# An antibody Fv against a bacterial STAS domain-containing protein

The target, a bacterial STAS domain-containing protein: MTLRIERISGKGKTRIRLSGEFRSEQVDQVKTEIECGGPRVALDLEEVDLVDVEGIHFLNACKAEGIPILHCSPYIREWMLREQGRPQARTNKRKKGQGSLGE

The starting Fv: VH: QVQLVQSGAEVKKPGASVKVSCKASGYGSLLWNIHWVRQAPGQGLEWMGYIKLYSGNTKYAQNFQDRVTMTRDTSISTAYMELSRLRSDDTAVYYCARTRQSSRTSGYFAYWGQGTTVTVSS VL: DIVMSQSPSSLSASVGDRVTITCKSSQSLLNSNFNLNLLAWYQQKPGKSPKLLIYWASTLESGVPDRFSGSGSGTDFTLTISSLQPEDFATYYCQQYYSGYTFGQGTKLEIK

The site is mostly helical. One stretch presents Val27, Asp28, Lys31, Thr32, Ile34 and Glu35, and another presents Glu54, His57, Phe58, Ala61, Cys62 and Glu65, mixing charged groups with nonpolar surface. Loops add Gly38, Pro39, Ile67 and Gln88.

Binder residues are marked HC or LC, for the heavy or light chain, and unmarked residues belong to the target. Numbering is sequential along each chain. Each step mutates the best design so far, called the reference. All structures and outcomes are computed rather than measured, so every statement about binding is a prediction from a modelled interface.

1. HC Thr58→Ala, applied to the starting Fv, yields a predicted tighter binder. The starting design has no reliable placement on the target, whereas the mutant settles into one. HC Ala58, in CDR-H2, makes no lasting contact with the target, so the benefit may be indirect, perhaps through the conformation of the loop. This design becomes the reference.

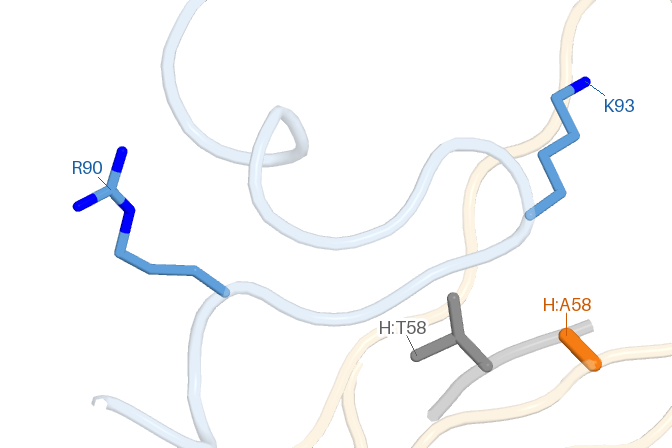
HC Thr58→Ala is shown with Arg90 and Lys93, with the old side chain gray, the new one orange and target residues blue, as in all close-ups. The close-ups each come from a single predicted structure, whose polar contacts are dashed; only those that persist from model to model count as bonds in the text.

2. Once HC Ser103→Leu and HC Arg104→Pro are introduced, the Fv is predicted to bind more weakly. In the reference CDR-H3, the serine grazes Thr32 and the arginine has no regular partner on the target. The mutant cannot be placed with confidence. Leucine adds bulk and proline restricts the backbone, and either could be responsible. Neither is kept.

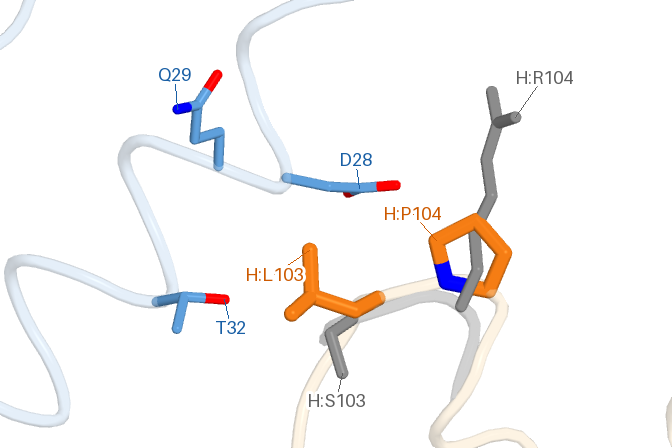
HC Ser103→Leu and HC Arg104→Pro are shown with Asp28, Gln29 and Thr32.

3. Predicted affinity after HC Gly26→Tyr is reduced. This CDR-H1 glycine only brushes Glu65, yet its replacement leaves the binding mode uncertain. So faint a contact explains little, and the loop may instead need glycine's small size or backbone freedom. The reference stands.

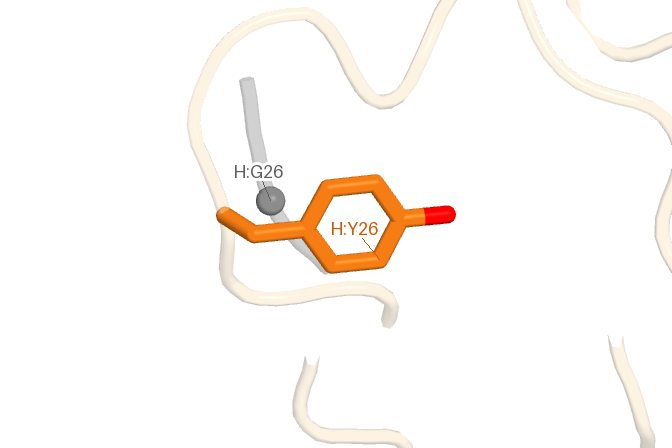
HC Gly26→Tyr is shown with no target residue near enough to draw.

4. In silico, HC Gly56→Thr should lower affinity for the target. The CDR-H2 glycine has no persistent target contact, and the mutant finds no convincing position. A β-branched residue may strain a turn that glycine accommodates, though the contacts offer no explanation. Glycine stays.

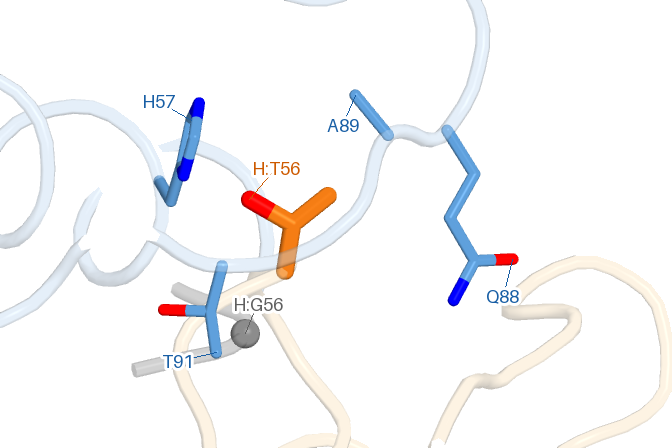
HC Gly56→Thr is shown with His57, Gln88, Ala89 and Thr91.

5. For this binder, HC Tyr27→Asp together with HC Ser103→Asn is predicted to hinder binding. The CDR-H1 tyrosine lightly touches Gly38, Pro39, Glu65 and Ile67, while the serine skims Thr32. No dependable complex emerges for the mutant. Aspartate could be repelled by Glu65, but its effect cannot be separated from that of the asparagine. Both are set aside.

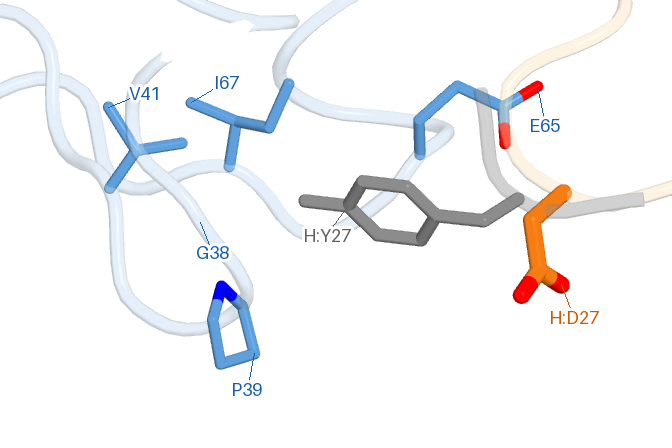
HC Tyr27→Asp is shown with Gly38, Pro39, Val41, Glu65 and Ile67.

6. HC Leu31→Phe yields a far looser binder in the model. This CDR-H1 leucine nestles against Phe58, Ala61 and Cys62, and its backbone hydrogen-bonds to Lys31. With phenylalanine, the Fv has no well-defined placement. Both side chains are hydrophobic, so shape is the likely issue: a broad, rigid ring may not fit where leucine does. Leucine is retained.

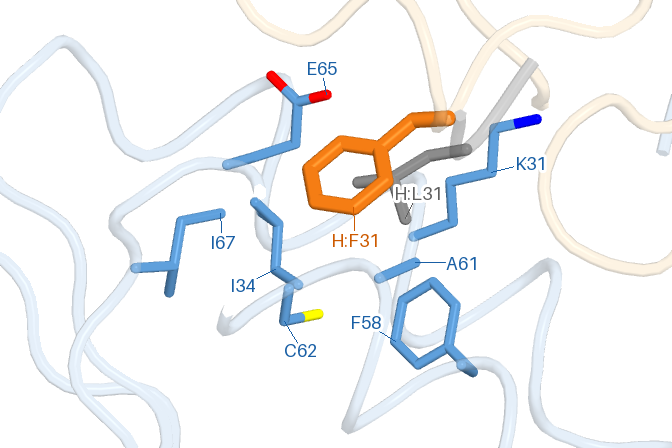
HC Leu31→Phe is shown with Lys31, Ile34, Phe58, Ala61, Cys62, Glu65 and Ile67.

7. Once HC Ser102→Ala is introduced, predicted binding becomes much weaker. The serine, in CDR-H3, rests against Lys31 and hydrogen-bonds to Glu35, while the mutant has no trustworthy binding mode. Alanine differs only in lacking the hydroxyl, which suggests that the bond to Glu35 is an important anchor. The reference is unchanged.

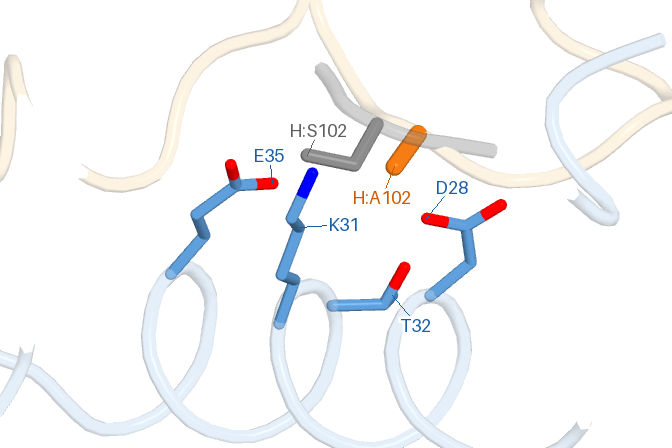
HC Ser102→Ala is shown with Asp28, Lys31, Thr32 and Glu35.

8. Computed affinity after HC Gln101→Ser is essentially unchanged. The Fv shifts on the target, but both residues make only glancing contact with Glu35. This CDR-H3 position seems to draw little from the length of glutamine. With no clear gain, the mutation is not adopted.

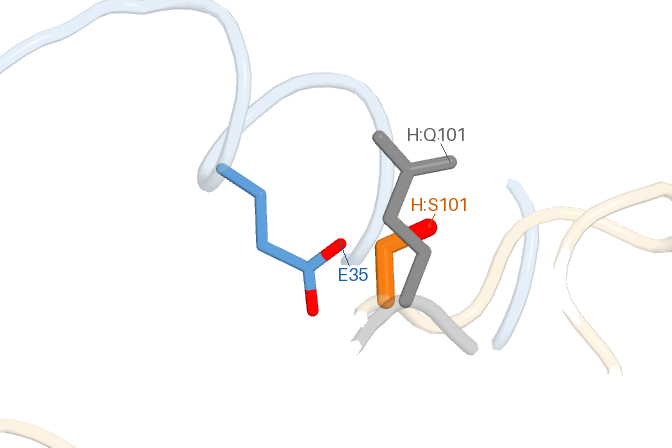
HC Gln101→Ser is shown with Glu35.

9. In silico, HC Ser102→Asn should lower affinity. The serine's contacts with Lys31 and Glu35 give way to an uncertain placement. Asparagine can also donate hydrogen bonds, so polarity alone appears insufficient, and its larger amide may hold the donor at an unsuitable distance or angle. Serine remains.

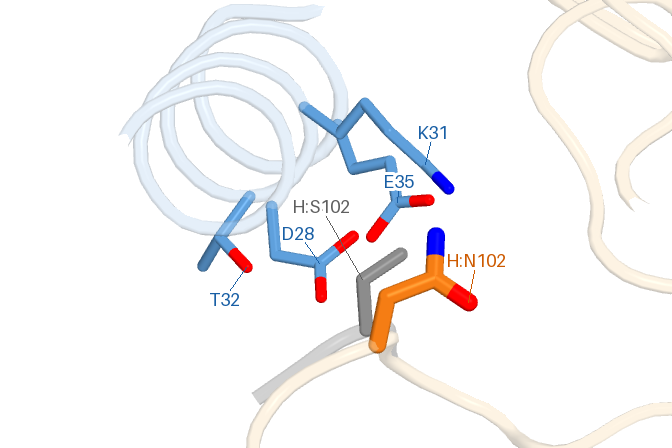
HC Ser102→Asn is shown with Asp28, Lys31, Thr32 and Glu35.

10. For this binder, HC Leu30→Ile is expected to hinder binding. The CDR-H1 leucine lies against Glu65 and also hydrogen-bonds to it through the backbone. The isoleucine variant cannot be positioned reliably. Moving the branch point closer to the main chain may disturb that bond, even at the same side-chain size. The reference holds.

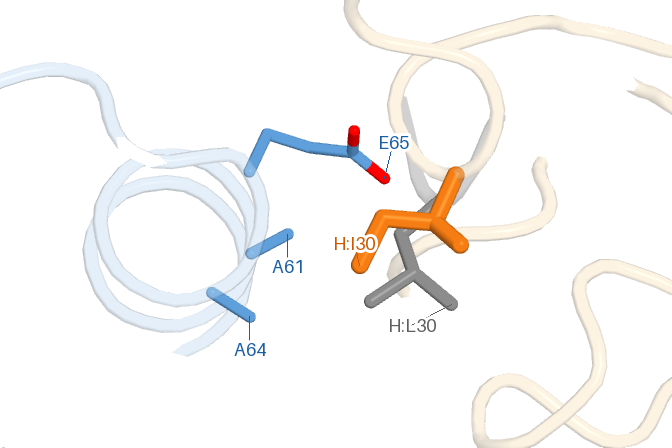
HC Leu30→Ile is shown with Ala61, Ala64 and Glu65.

11. HC Gly28→Tyr, applied to the reference, yields a predicted tighter binder. The CDR-H1 glycine offers only a backbone hydrogen bond to Glu65. With tyrosine the Fv repositions, and that bond is exchanged for packing against Ile34, Glu65 and Ile67. The ring plausibly covers nonpolar surface that glycine leaves unused. The new reference carries HC Tyr28 and HC Ala58.

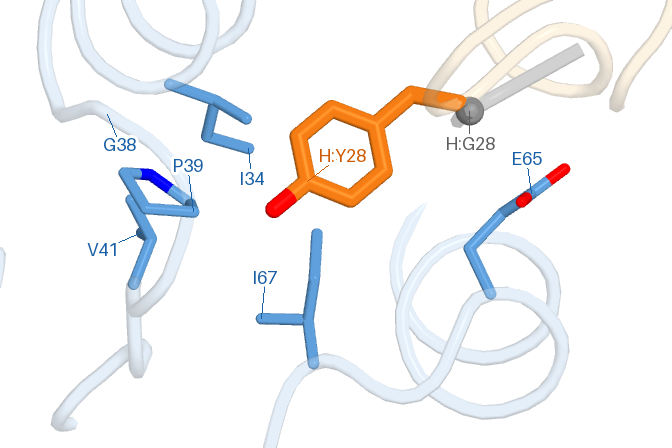
HC Gly28→Tyr is shown with Ile34, Gly38, Pro39, Val41, Glu65 and Ile67.

12. Once HC Tyr28→Arg and HC Arg98→Lys are introduced, the Fv becomes a much tighter binder in the model. HC Arg28 gives up the tyrosine's contact with Ile34, keeps those with Glu65 and Ile67, and adds a hydrogen bond to the backbone of Gly38. In CDR-H3, the salt bridge from HC Arg98 to Glu35 disappears, and the lysine makes no stable target contact. HC Ser102 also loses packing against Asp28. The new hydrogen bond may help offset these losses, but this step cannot divide the credit. Both mutations enter the reference.

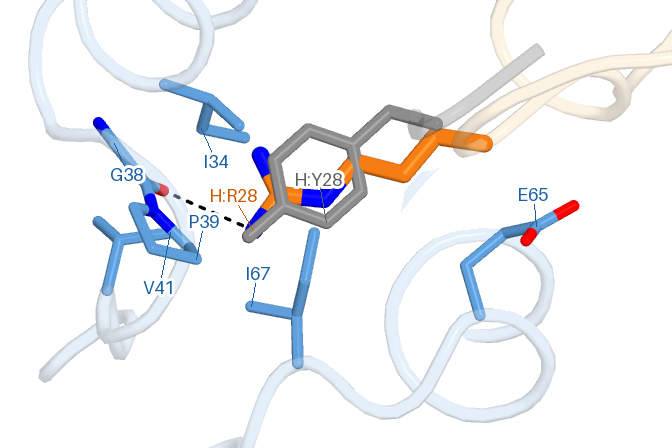
HC Tyr28→Arg is shown with Ile34, Gly38, Pro39, Val41, Glu65 and Ile67.

13. Predicted affinity after HC Gln101→Glu is about the same. Like glutamine, glutamate scarcely reaches Glu35. A second carboxylate might be expected to repel it, but the contact is apparently too marginal to matter, in keeping with step 8. The reference keeps glutamine.

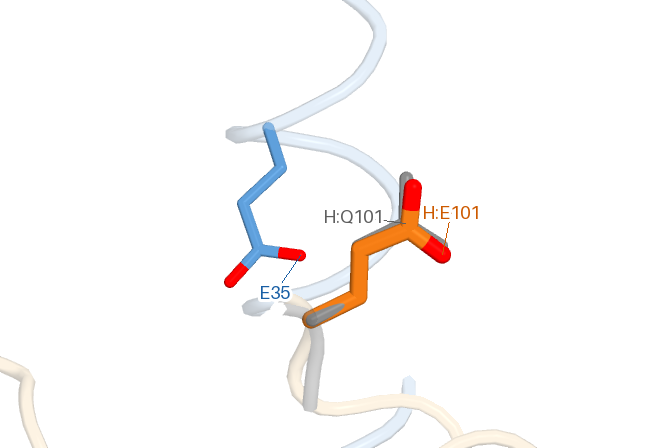
HC Gln101→Glu is shown with Glu35.

14. In silico, HC Ser102→Ala, now made in the current reference, should lower affinity. Alanine still leans on Lys31, but both the side-chain and backbone hydrogen bonds to Glu35 are lost. The Fv moves and HC Arg104 gains contact with Leu101, evidently without making up the difference. This supports the role inferred for the hydroxyl in step 7, and serine is kept.

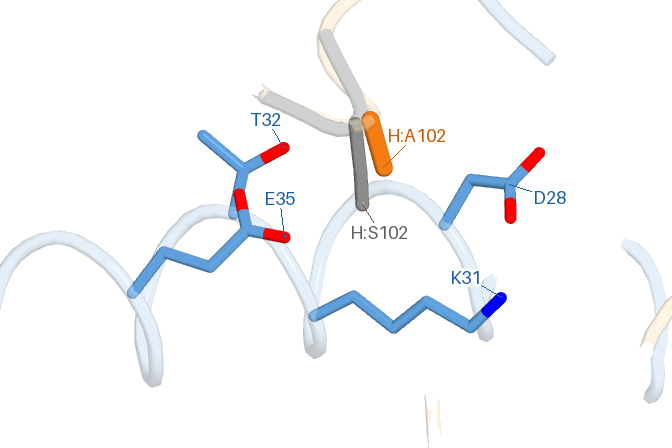
HC Ser102→Ala is shown with Asp28, Lys31, Thr32 and Glu35.

15. For this binder, HC Arg28→Lys is predicted to hinder binding severely. Lysine preserves the positive charge and lies against Ile34, Glu65 and Ile67, but makes no hydrogen bond to Gly38. Charge and packing therefore seem insufficient, and the longer reach and planar guanidinium of arginine probably suit that backbone carbonyl better. Arginine stays.

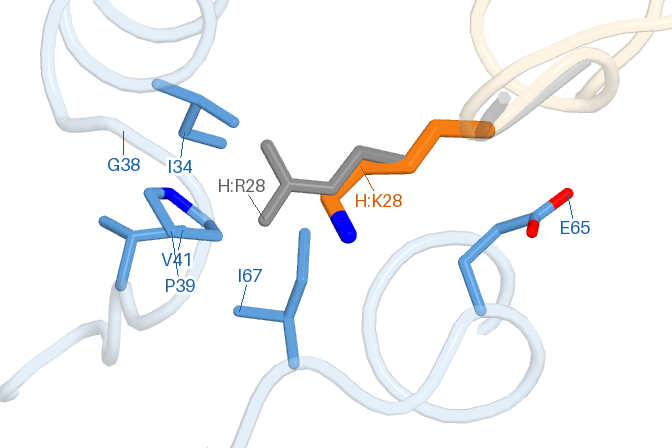
HC Arg28→Lys is shown with Ile34, Gly38, Pro39, Val41, Glu65 and Ile67.

16. HC Arg28→Ala yields a far looser binder by computation. Alanine retains contact with Glu65 but reaches neither Ile67 nor Gly38. As the Fv shifts, HC Tyr27 takes over the hydrogen bond to the Gly38 backbone and settles against Gly38 and Pro39, while HC Ser103 loses its backbone bond to Thr32. A bond to Gly38 is thus not enough, and arginine's advantage may lie in supplying it while preserving the other contacts. The mutation is dropped.

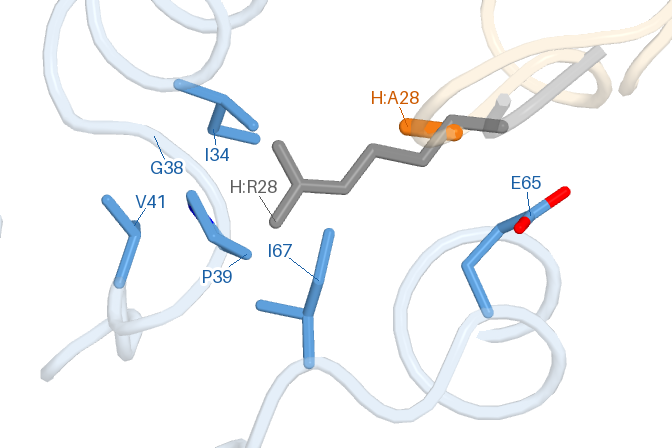
HC Arg28→Ala is shown with Ile34, Gly38, Pro39, Val41, Glu65 and Ile67.

17. Once HC Leu30→Val and HC Tyr54→Ile are introduced, the Fv is predicted to bind far more weakly. The CDR-H2 tyrosine spreads across Val27, Glu54, His57, Phe58 and Ala61 and hydrogen-bonds to Glu54, while the leucine engages Glu65. The mutant has no credible placement. Isoleucine lacks both ring and hydroxyl, and valine repeats the β-branching of step 10, so both may contribute. Neither is carried forward.

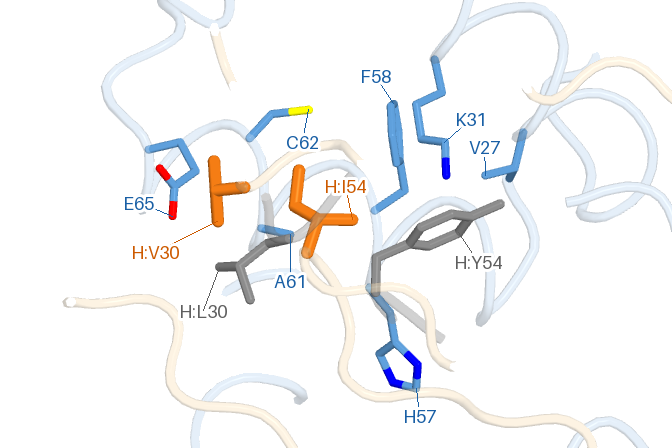
HC Tyr54→Ile and HC Leu30→Val are shown with Val27, Lys31, His57, Phe58, Ala61, Cys62 and Glu65.

18. Modelled affinity after HC Ser102→Ala and HC Arg104→Ser is reduced. Alanine keeps the contact with Lys31 and adds one with Asp28, but forfeits the hydrogen bonds to Glu35. Neither residue at HC position 104 engages the target consistently. Given steps 7 and 14, the alanine is the likelier cause. The reference stands.

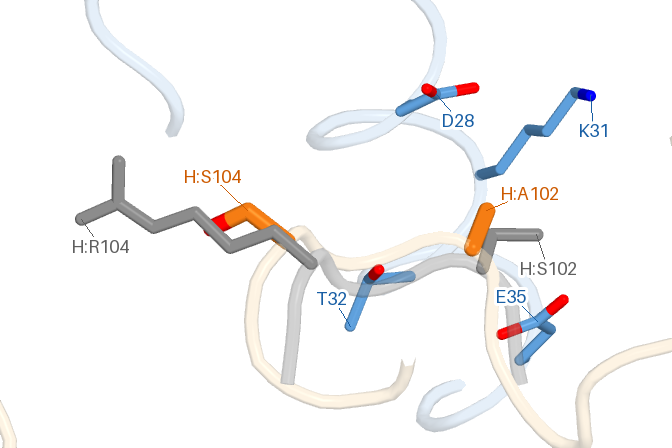
HC Ser102→Ala and HC Arg104→Ser are shown with Asp28, Lys31, Thr32 and Glu35.

The best design is that of step 12, which differs from the start by HC Gly28→Arg, HC Thr58→Ala and HC Arg98→Lys. It is predicted to bind far better than the starting Fv, although confidence in its modelled interface is only moderate.

Its sequence: VH: QVQLVQSGAEVKKPGASVKVSCKASGYRSLLWNIHWVRQAPGQGLEWMGYIKLYSGNAKYAQNFQDRVTMTRDTSISTAYMELSRLRSDDTAVYYCAKTRQSSRTSGYFAYWGQGTTVTVSS VL: DIVMSQSPSSLSASVGDRVTITCKSSQSLLNSNFNLNLLAWYQQKPGKSPKLLIYWASTLESGVPDRFSGSGSGTDFTLTISSLQPEDFATYYCQQYYSGYTFGQGTKLEIK

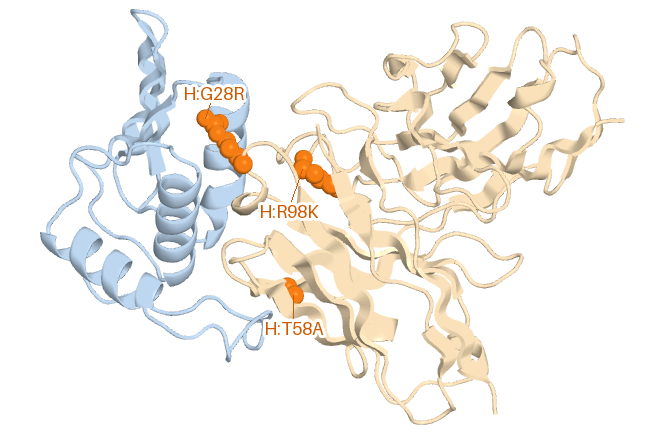
The whole final complex is shown with the target pale blue, the binder pale orange and the side chains that differ from the start as orange spheres.

For this target, the predictions favor an interface carried by the HC loops, with no evident LC contact. In CDR-H1 they favor HC Arg28, which lies along Glu65 and Ile67 and reaches the Gly38 backbone. The backbones of HC Ser29 and HC Leu30 hydrogen-bond to Glu65, HC Leu31 fits an aliphatic side chain against Phe58, Ala61 and Cys62, and HC Asn33 bonds to Lys31.

In CDR-H2, the modelled interface uses the ring and hydroxyl of HC Tyr54, and Glu54 is further held by a salt bridge from HC Lys52 and a hydrogen bond from HC Asn57, though none of these is tested alone. In CDR-H3, the predictions favor the small hydroxyl side chain of HC Ser102 facing Glu35, with the HC Ser103 backbone bonded to Thr32. HC position 101 accepts glutamine, serine or glutamate.

The predictions disfavor lysine or alanine at HC position 28, β-branching at HC position 30, phenylalanine at HC position 31, and alanine or asparagine at HC position 102. They also favor leaving HC Gly26 and HC Gly56 in place. At the central contacts, shape and hydrogen-bond geometry appear to matter so much that even conservative substitutions carry a predicted cost.